# Reading the interface between a minibinder and a bacterial FMN-binding protein

The target was a bacterial FMN-binding protein, or possibly one domain of it. Its binding site combined loops rich in glycine and serine with parts of nearby helices and strands.

Target sequence: MATPTSDYRDGDYAATGWYGGLPSSIDVELTLDDGVVSEVTVTPNATDPTSLDLQRRFAAAVPGVVVGRPIDGLEVGKLAGSSGTPQGFNDALEQIRREAAGLPATSANTAG

Starting binder, a 64-residue minibinder: SNKEFSEKEIKELKEIFYYATEELDKEDFLILIDSYIEKYSGNKKNLEFLKKIKKESLIYYAKN

Predicted complex (target, then binder):
Amino acid sequence: MATPTSDYRDGDYAATGWYGGLPSSIDVELTLDDGVVSEVTVTPNATDPTSLDLQRRFAAAVPGVVVGRPIDGLEVGKLAGSSGTPQGFNDALEQIRREAAGLPATSANTAG
Amino acid sequence: SNKEFSEKEIKELKEIFYYATEELDKEDFLILIDSYIEKYSGNKKNLEFLKKIKKESLIYYAKN
């Protein structure tokens, strides 16, 4: 059950990931290729120095731990000194999984 | 430092520690706030202010 399914549509996705009590957020852009993360970009949304520093460190570190991995079941824990920012990233991953899996396995736009 | 925090500094410190609880686990938060307590313990009002922030933050972590 942990393998990517054909229900994860290939393409580019974007989601805002939310965490904490404020709440805090980051923006995540991600590319899926056959259920595998081929590219990820995290953009910090914080304006205060504390959150911004840690969001920036997370953004720099996270491609190295997620690129090349299936999105199905993917979660990131404490990374680059942050325990909070990874929660926002995982929130964005769940939104992206739902969007990518909500499309039909057959493509209605291919007339073959 | 013995100099009492200004109103601007108090606002900035509240924001620093407020946002720190969004990002840091309890252990890392304690390292951070205890470094401030050590640095500013020379002024009683500053010390009590930081201890209050620490107490309030620990309550937040306990609900976590």

All structures and outcomes here came from computer prediction, not laboratory measurement.

In the starting model, the binder's first helix made most of the contacts. Its Tyr18 and Tyr19 lay against the target's Leu22, while its Glu22 and Glu23 supplied hydrogen bonds. Further along, the binder's Asp25 and Asp28 formed salt bridges with the target's Lys78.

A script chose the replacements, all in the binder. Each variant was built from and compared with the best design so far, called the parent.

## The first helix

The first variant carried I16K, and predicted binding was improved. The binder's Ile16 had only grazed the target's Thr50, and lysine did the same, so the contacts did not explain the gain. A charged side chain may simply have suited this peripheral spot better than a hydrophobic one. Lys16 was carried forward.

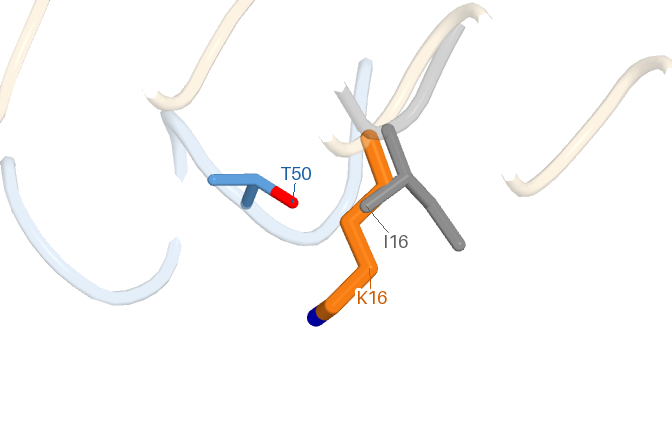
I16K beside the target's Thr50, with the old side chain in gray, the new one in orange and target residues in blue. Only one of the repeated predictions is pictured each time, with dashes for its possible hydrogen bonds; the text counts only contacts that most of the models share.

With Y18K and E23Y together, the modelled interface deteriorated sharply. The variant could not be placed reliably on the target. In the parent, Tyr18 had rested on the target's Leu22. Glu23 had hydrogen-bonded to the target's Tyr19, Ser82 and Thr85 and packed against its Tyr19 and Leu54, while its backbone bonded to that of the target's Ser83 and Gly84. A bulky tyrosine would probably struggle to reproduce that polar network, though the pair could not show which replacement was responsible.

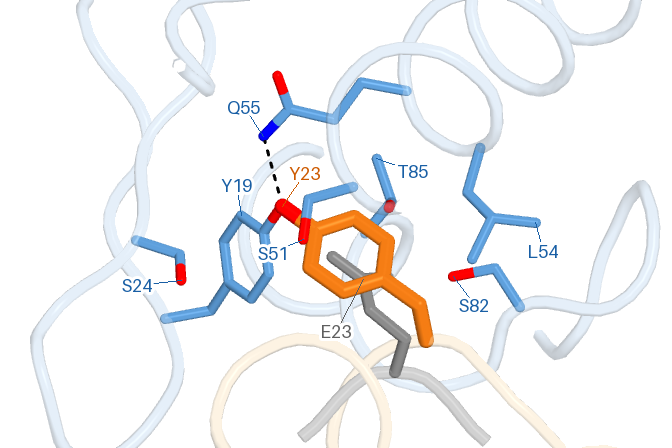
E23Y among the target's Tyr19, Ser24, Ser51, Leu54, Gln55, Ser82 and Thr85.

## The second helix and its neighbour across the interface

D28H, in the second helix, greatly reduced predicted binding. The binder's Asp28 had paired its negative charge with the target's Lys78, and with histidine there the binding mode became uncertain. Histidine is mostly uncharged at neutral pH, so loss of the salt bridge was a likely cause.

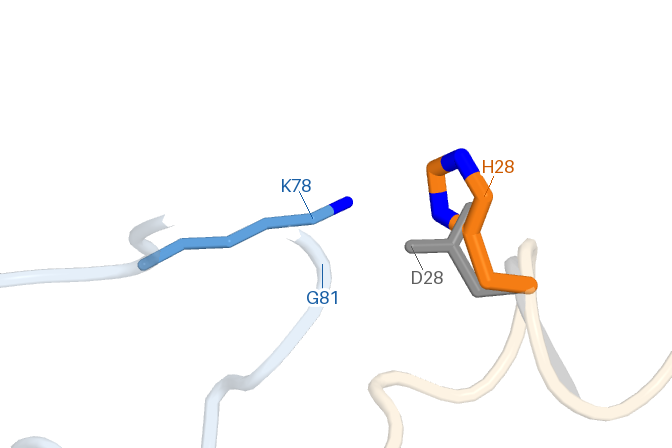
D28H overlaid on the parent's pose, near the target's Lys78 and Gly81.

## Both helices and the connecting loop

Predicted binding fell steeply with Y19E. The binder's Tyr19 had packed against the target's Leu22, Asp48 and Thr50, whereas the glutamate variant had no dependable placement. The replacement removed a broad aromatic surface and would have put a negative charge near the target's Asp48. Both effects could have contributed.

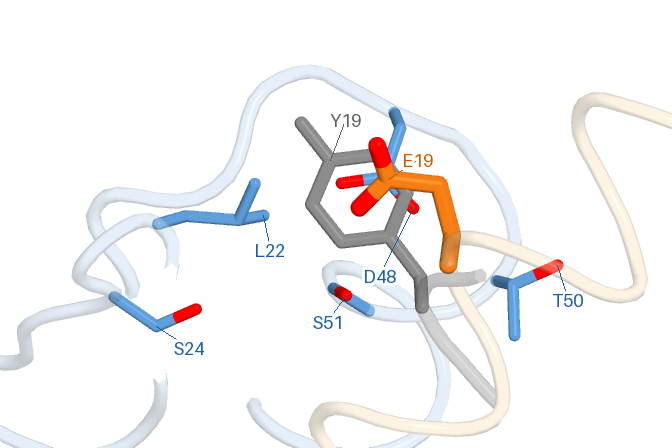
Y19E with the target's Leu22, Ser24, Asp48, Thr50 and Ser51.

The next variant combined K16Y with D28R, and its modelled interface was far poorer. No trustworthy arrangement of the complex emerged. Lys16 had merely brushed the target's Thr50, but arginine at position 28 would have set a positive charge opposite the target's Lys78. That reversal was the likelier culprit, given the histidine result, although Tyr16 could not be cleared.

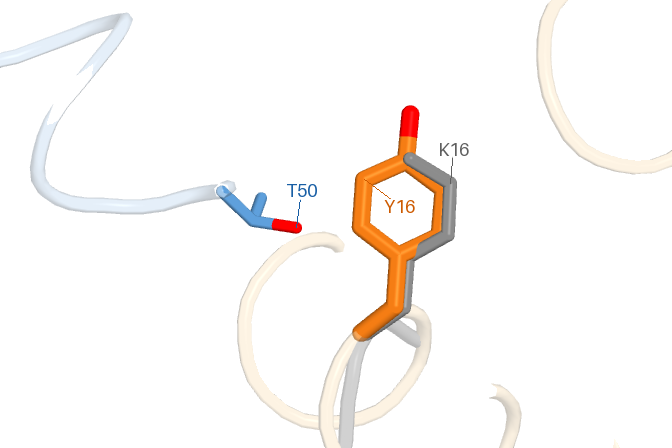
K16Y superimposed on the parent's pose, next to the target's Thr50.

Pairing E23N with D25Q also reduced predicted binding by a wide margin. Both replacements exchanged an acid for a neutral amide, and the binder's position became unclear. Asparagine, being shorter than Glu23, may not have reached the target's Tyr19, Ser82 and Thr85. In the loop, glutamine could not supply the charge that Asp25 had offered the target's Lys78.

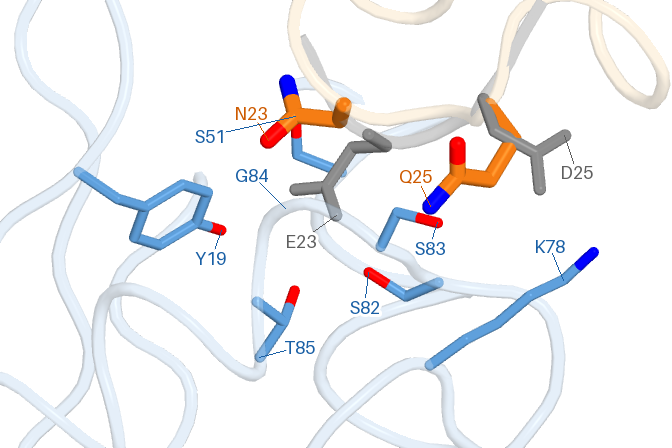
E23N and D25Q laid onto the parent's pose, with the target's Tyr19, Ser51, Lys78, Ser82, Ser83, Gly84 and Thr85.

When E22F and E23K were introduced, the modelled interface deteriorated severely. The binder's Glu22 had lain against the target's Gly20 and hydrogen-bonded to its Gly21 backbone and Ser24, bonds that a phenylalanine side chain cannot make. Lysine at position 23 put a hydrogen-bond donor where an acceptor had been. Either change might have explained why the prediction no longer settled on a binding mode.

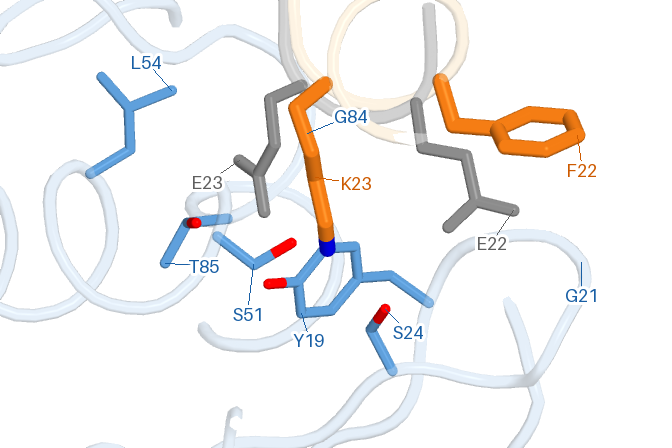
E22F and E23K overlaid on the parent's pose, near the target's Tyr19, Gly21, Ser24, Ser51, Leu54, Gly84 and Thr85.

E23Y returned alongside D25H, and predicted binding was heavily reduced. Rings took the place of the acid that bonded to the target's Tyr19, Ser82 and Thr85 and the acid that paired with its Lys78. The resulting geometry was too uncertain to interpret, but crowding and lost charge were both plausible causes.

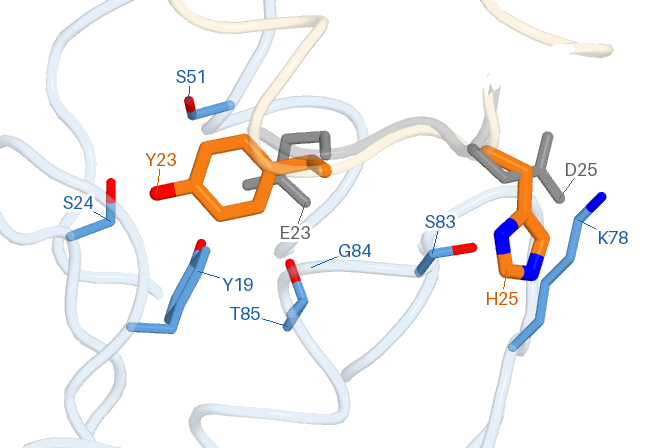
E23Y and D25H placed on the parent's pose, with the target's Tyr19, Ser24, Ser51, Lys78, Ser83, Gly84 and Thr85.

A large drop in predicted binding followed E22D with L24Q. Aspartate kept the charge of Glu22 but shortened its reach toward the target's Gly21 and Ser24. The binder's Leu24, in the loop, had only light contact with the target's Leu54, Gly81 and Ser83, though it may have helped shape the turn between helices. With no reliable model of this complex, neither explanation could be singled out.

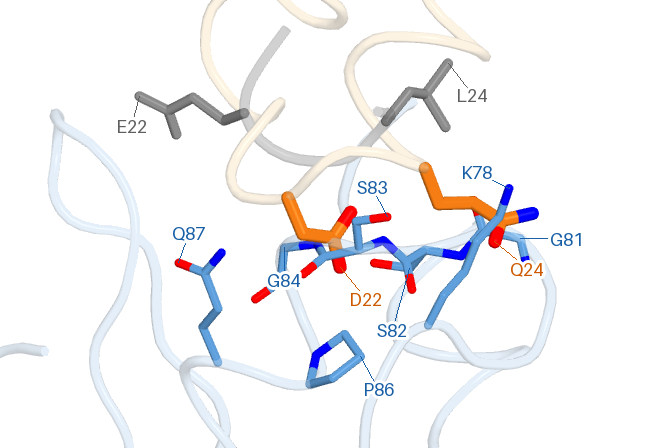
E22D and L24Q superimposed on the parent's pose, near the target's Lys78 and its stretch from Gly81 to Gly84, Pro86 and Gln87.

Combining Y19D and D25L made the modelled interface much worse. The binder again lacked a well-defined position. Like glutamate before it, aspartate at position 19 gave up the ring that had covered the target's Leu22, Asp48 and Thr50, and added a potentially repulsive charge. Leucine at position 25 also removed a charged partner of the target's Lys78.

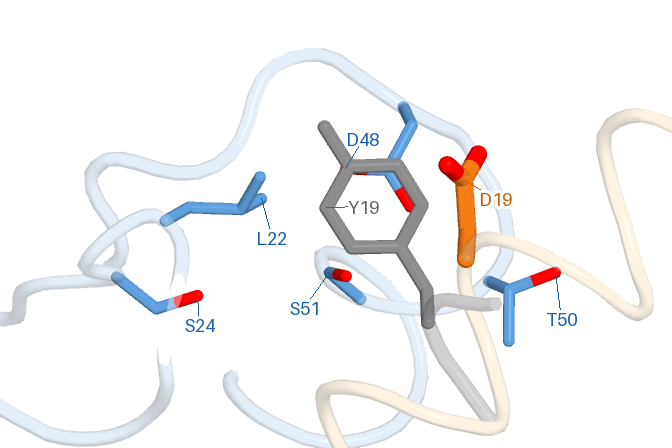
Y19D with the target's Leu22, Ser24, Asp48, Thr50 and Ser51.

## The contact face and the supporting helices

With E22Q and Y60W, predicted binding was improved. The binder's Gln22 kept the hydrogen bond to the target's Gly21 backbone, gave up the bond to its Ser24, and packed against its Leu22 instead of Gly20. Glutamine preserves glutamate's length without the charge, which may have suited this uncharged loop. Position 60, in the third helix, made no lasting target contact as tyrosine or tryptophan, but an indirect contribution remained possible. Both replacements entered the parent.

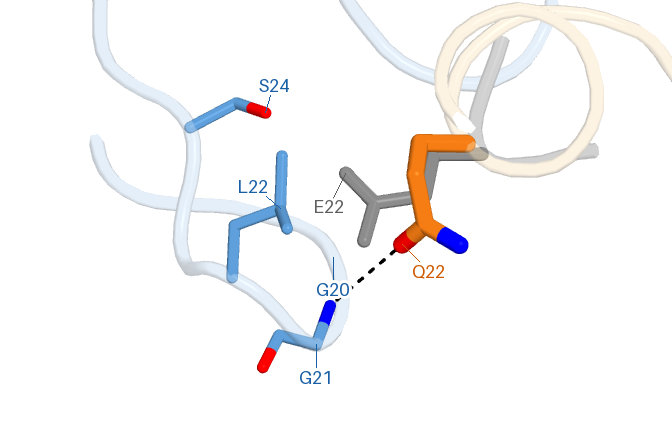
E22Q beside the target's Gly20, Gly21, Leu22 and Ser24.

On this new parent, E23N plus D28Y caused the modelled interface to deteriorate drastically. The variant found no convincing placement. It shortened the side chain that had bonded to the target's Tyr19, Ser82 and Thr85, and removed an acid facing its Lys78. Changing position 28 alone had already been costly, so the loss could not be assigned to Asn23.

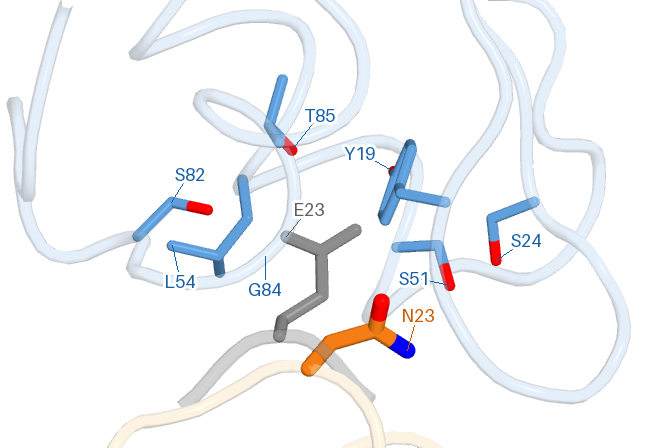
E23N laid onto the parent's pose, among the target's Tyr19, Ser24, Ser51, Leu54, Ser82, Gly84 and Thr85.

The single replacement Y19Q left predicted binding greatly reduced. Here the new contacts could be read: glutamine still packed against the target's Asp48 and Thr50 and added a hydrogen bond to its Ser51, but no longer touched its Leu22. Because glutamine is neutral, charge repulsion could not account for every loss at this position. The missing aromatic ring was the explanation that fitted glutamate, aspartate and glutamine alike.

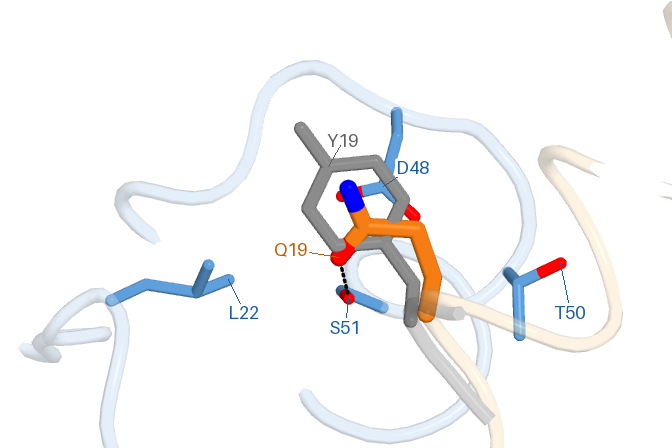
Y19Q with the target's Leu22, Asp48, Thr50 and Ser51.

Y18K appeared next with F29Y, and the modelled interface improved. Lys18 gave up the tyrosine's packing on the target's Leu22, and position 29, in the second helix, had no persistent target contact before or after. Meanwhile, the binder's Glu23 regained a contact with the target's Ser51 seen in the starting model. The binder may have settled a little differently, but neither replacement could take sole credit. Both were kept, and their success suggested that E23Y had driven the loss when it accompanied Y18K earlier.

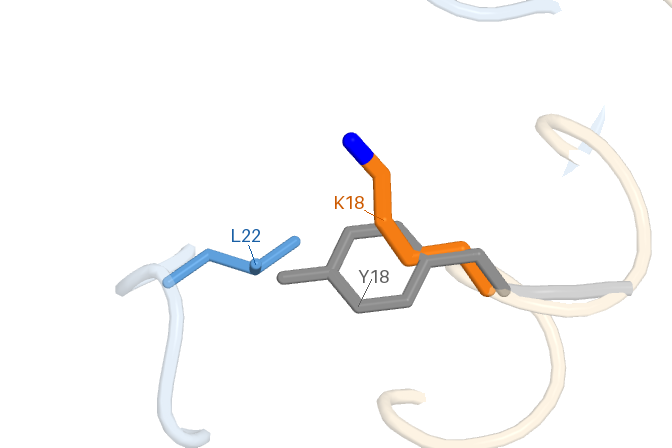
Y18K near the target's Leu22.

Predicted binding was essentially unchanged by I31K with K52E. These positions, in the second and third helices, stayed out of regular contact with the target. The binder's Lys18 now touched the target's Leu22, with no evident benefit, and the parent was retained.

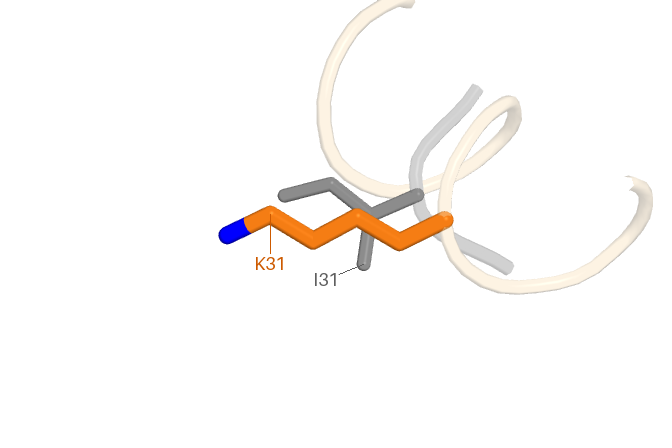
I31K, with no target residue close enough to be drawn.

K52E combined with S57G left the modelled interface about as good as the parent's. Neither third-helix position engaged the target steadily, before or after. The binder's Asp25 lost a hydrogen bond that it had made to the target's Ser83 in the parent, suggesting that this bond mattered little. These replacements were not adopted.

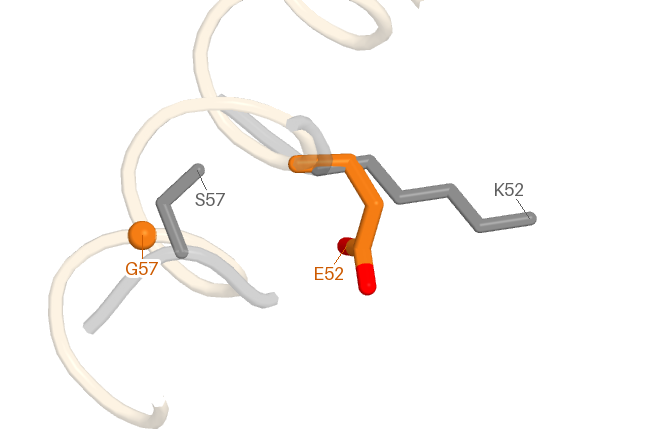
K52E and S57G, with no target residue near enough to show.

## The whole interface

The best design overall carried I16K, Y18K, E22Q, F29Y and Y60W. Its predicted binding was greatly improved over the start, and its interface was modelled with confidence.

Final sequence: SNKEFSEKEIKELKEKFKYATQELDKEDYLILIDSYIEKYSGNKKNLEFLKKIKKESLIWYAKN

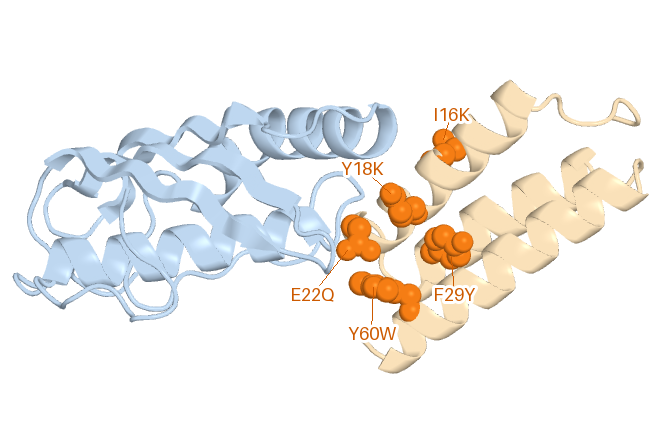
The final complex, with the target in pale blue, the binder in pale orange and side chains that differ from the start as orange spheres.

The predictions favored a binder with tyrosine at position 19, spanning the target's Leu22, Asp48 and Thr50, and glutamate at 23, bonding to its Tyr19, Ser82 and Thr85. They also favored aspartates at 25 and 28 facing the target's Lys78. The evidence was most direct for positions 19 and 28, since 23 and 25 were only ever changed in pairs. At 22, they favored a polar side chain long enough to reach the target's Gly21 backbone, with glutamine in the best design. Lysine suited the peripheral positions 16 and 18.

The changes to avoid, by these predictions, were trading the ring at 19 for an acid or amide, and removing or reversing the charges opposite the target's Lys78. With less certainty, they also argued against shorter, aromatic or positive side chains at 23, and shorter or aromatic ones at 22.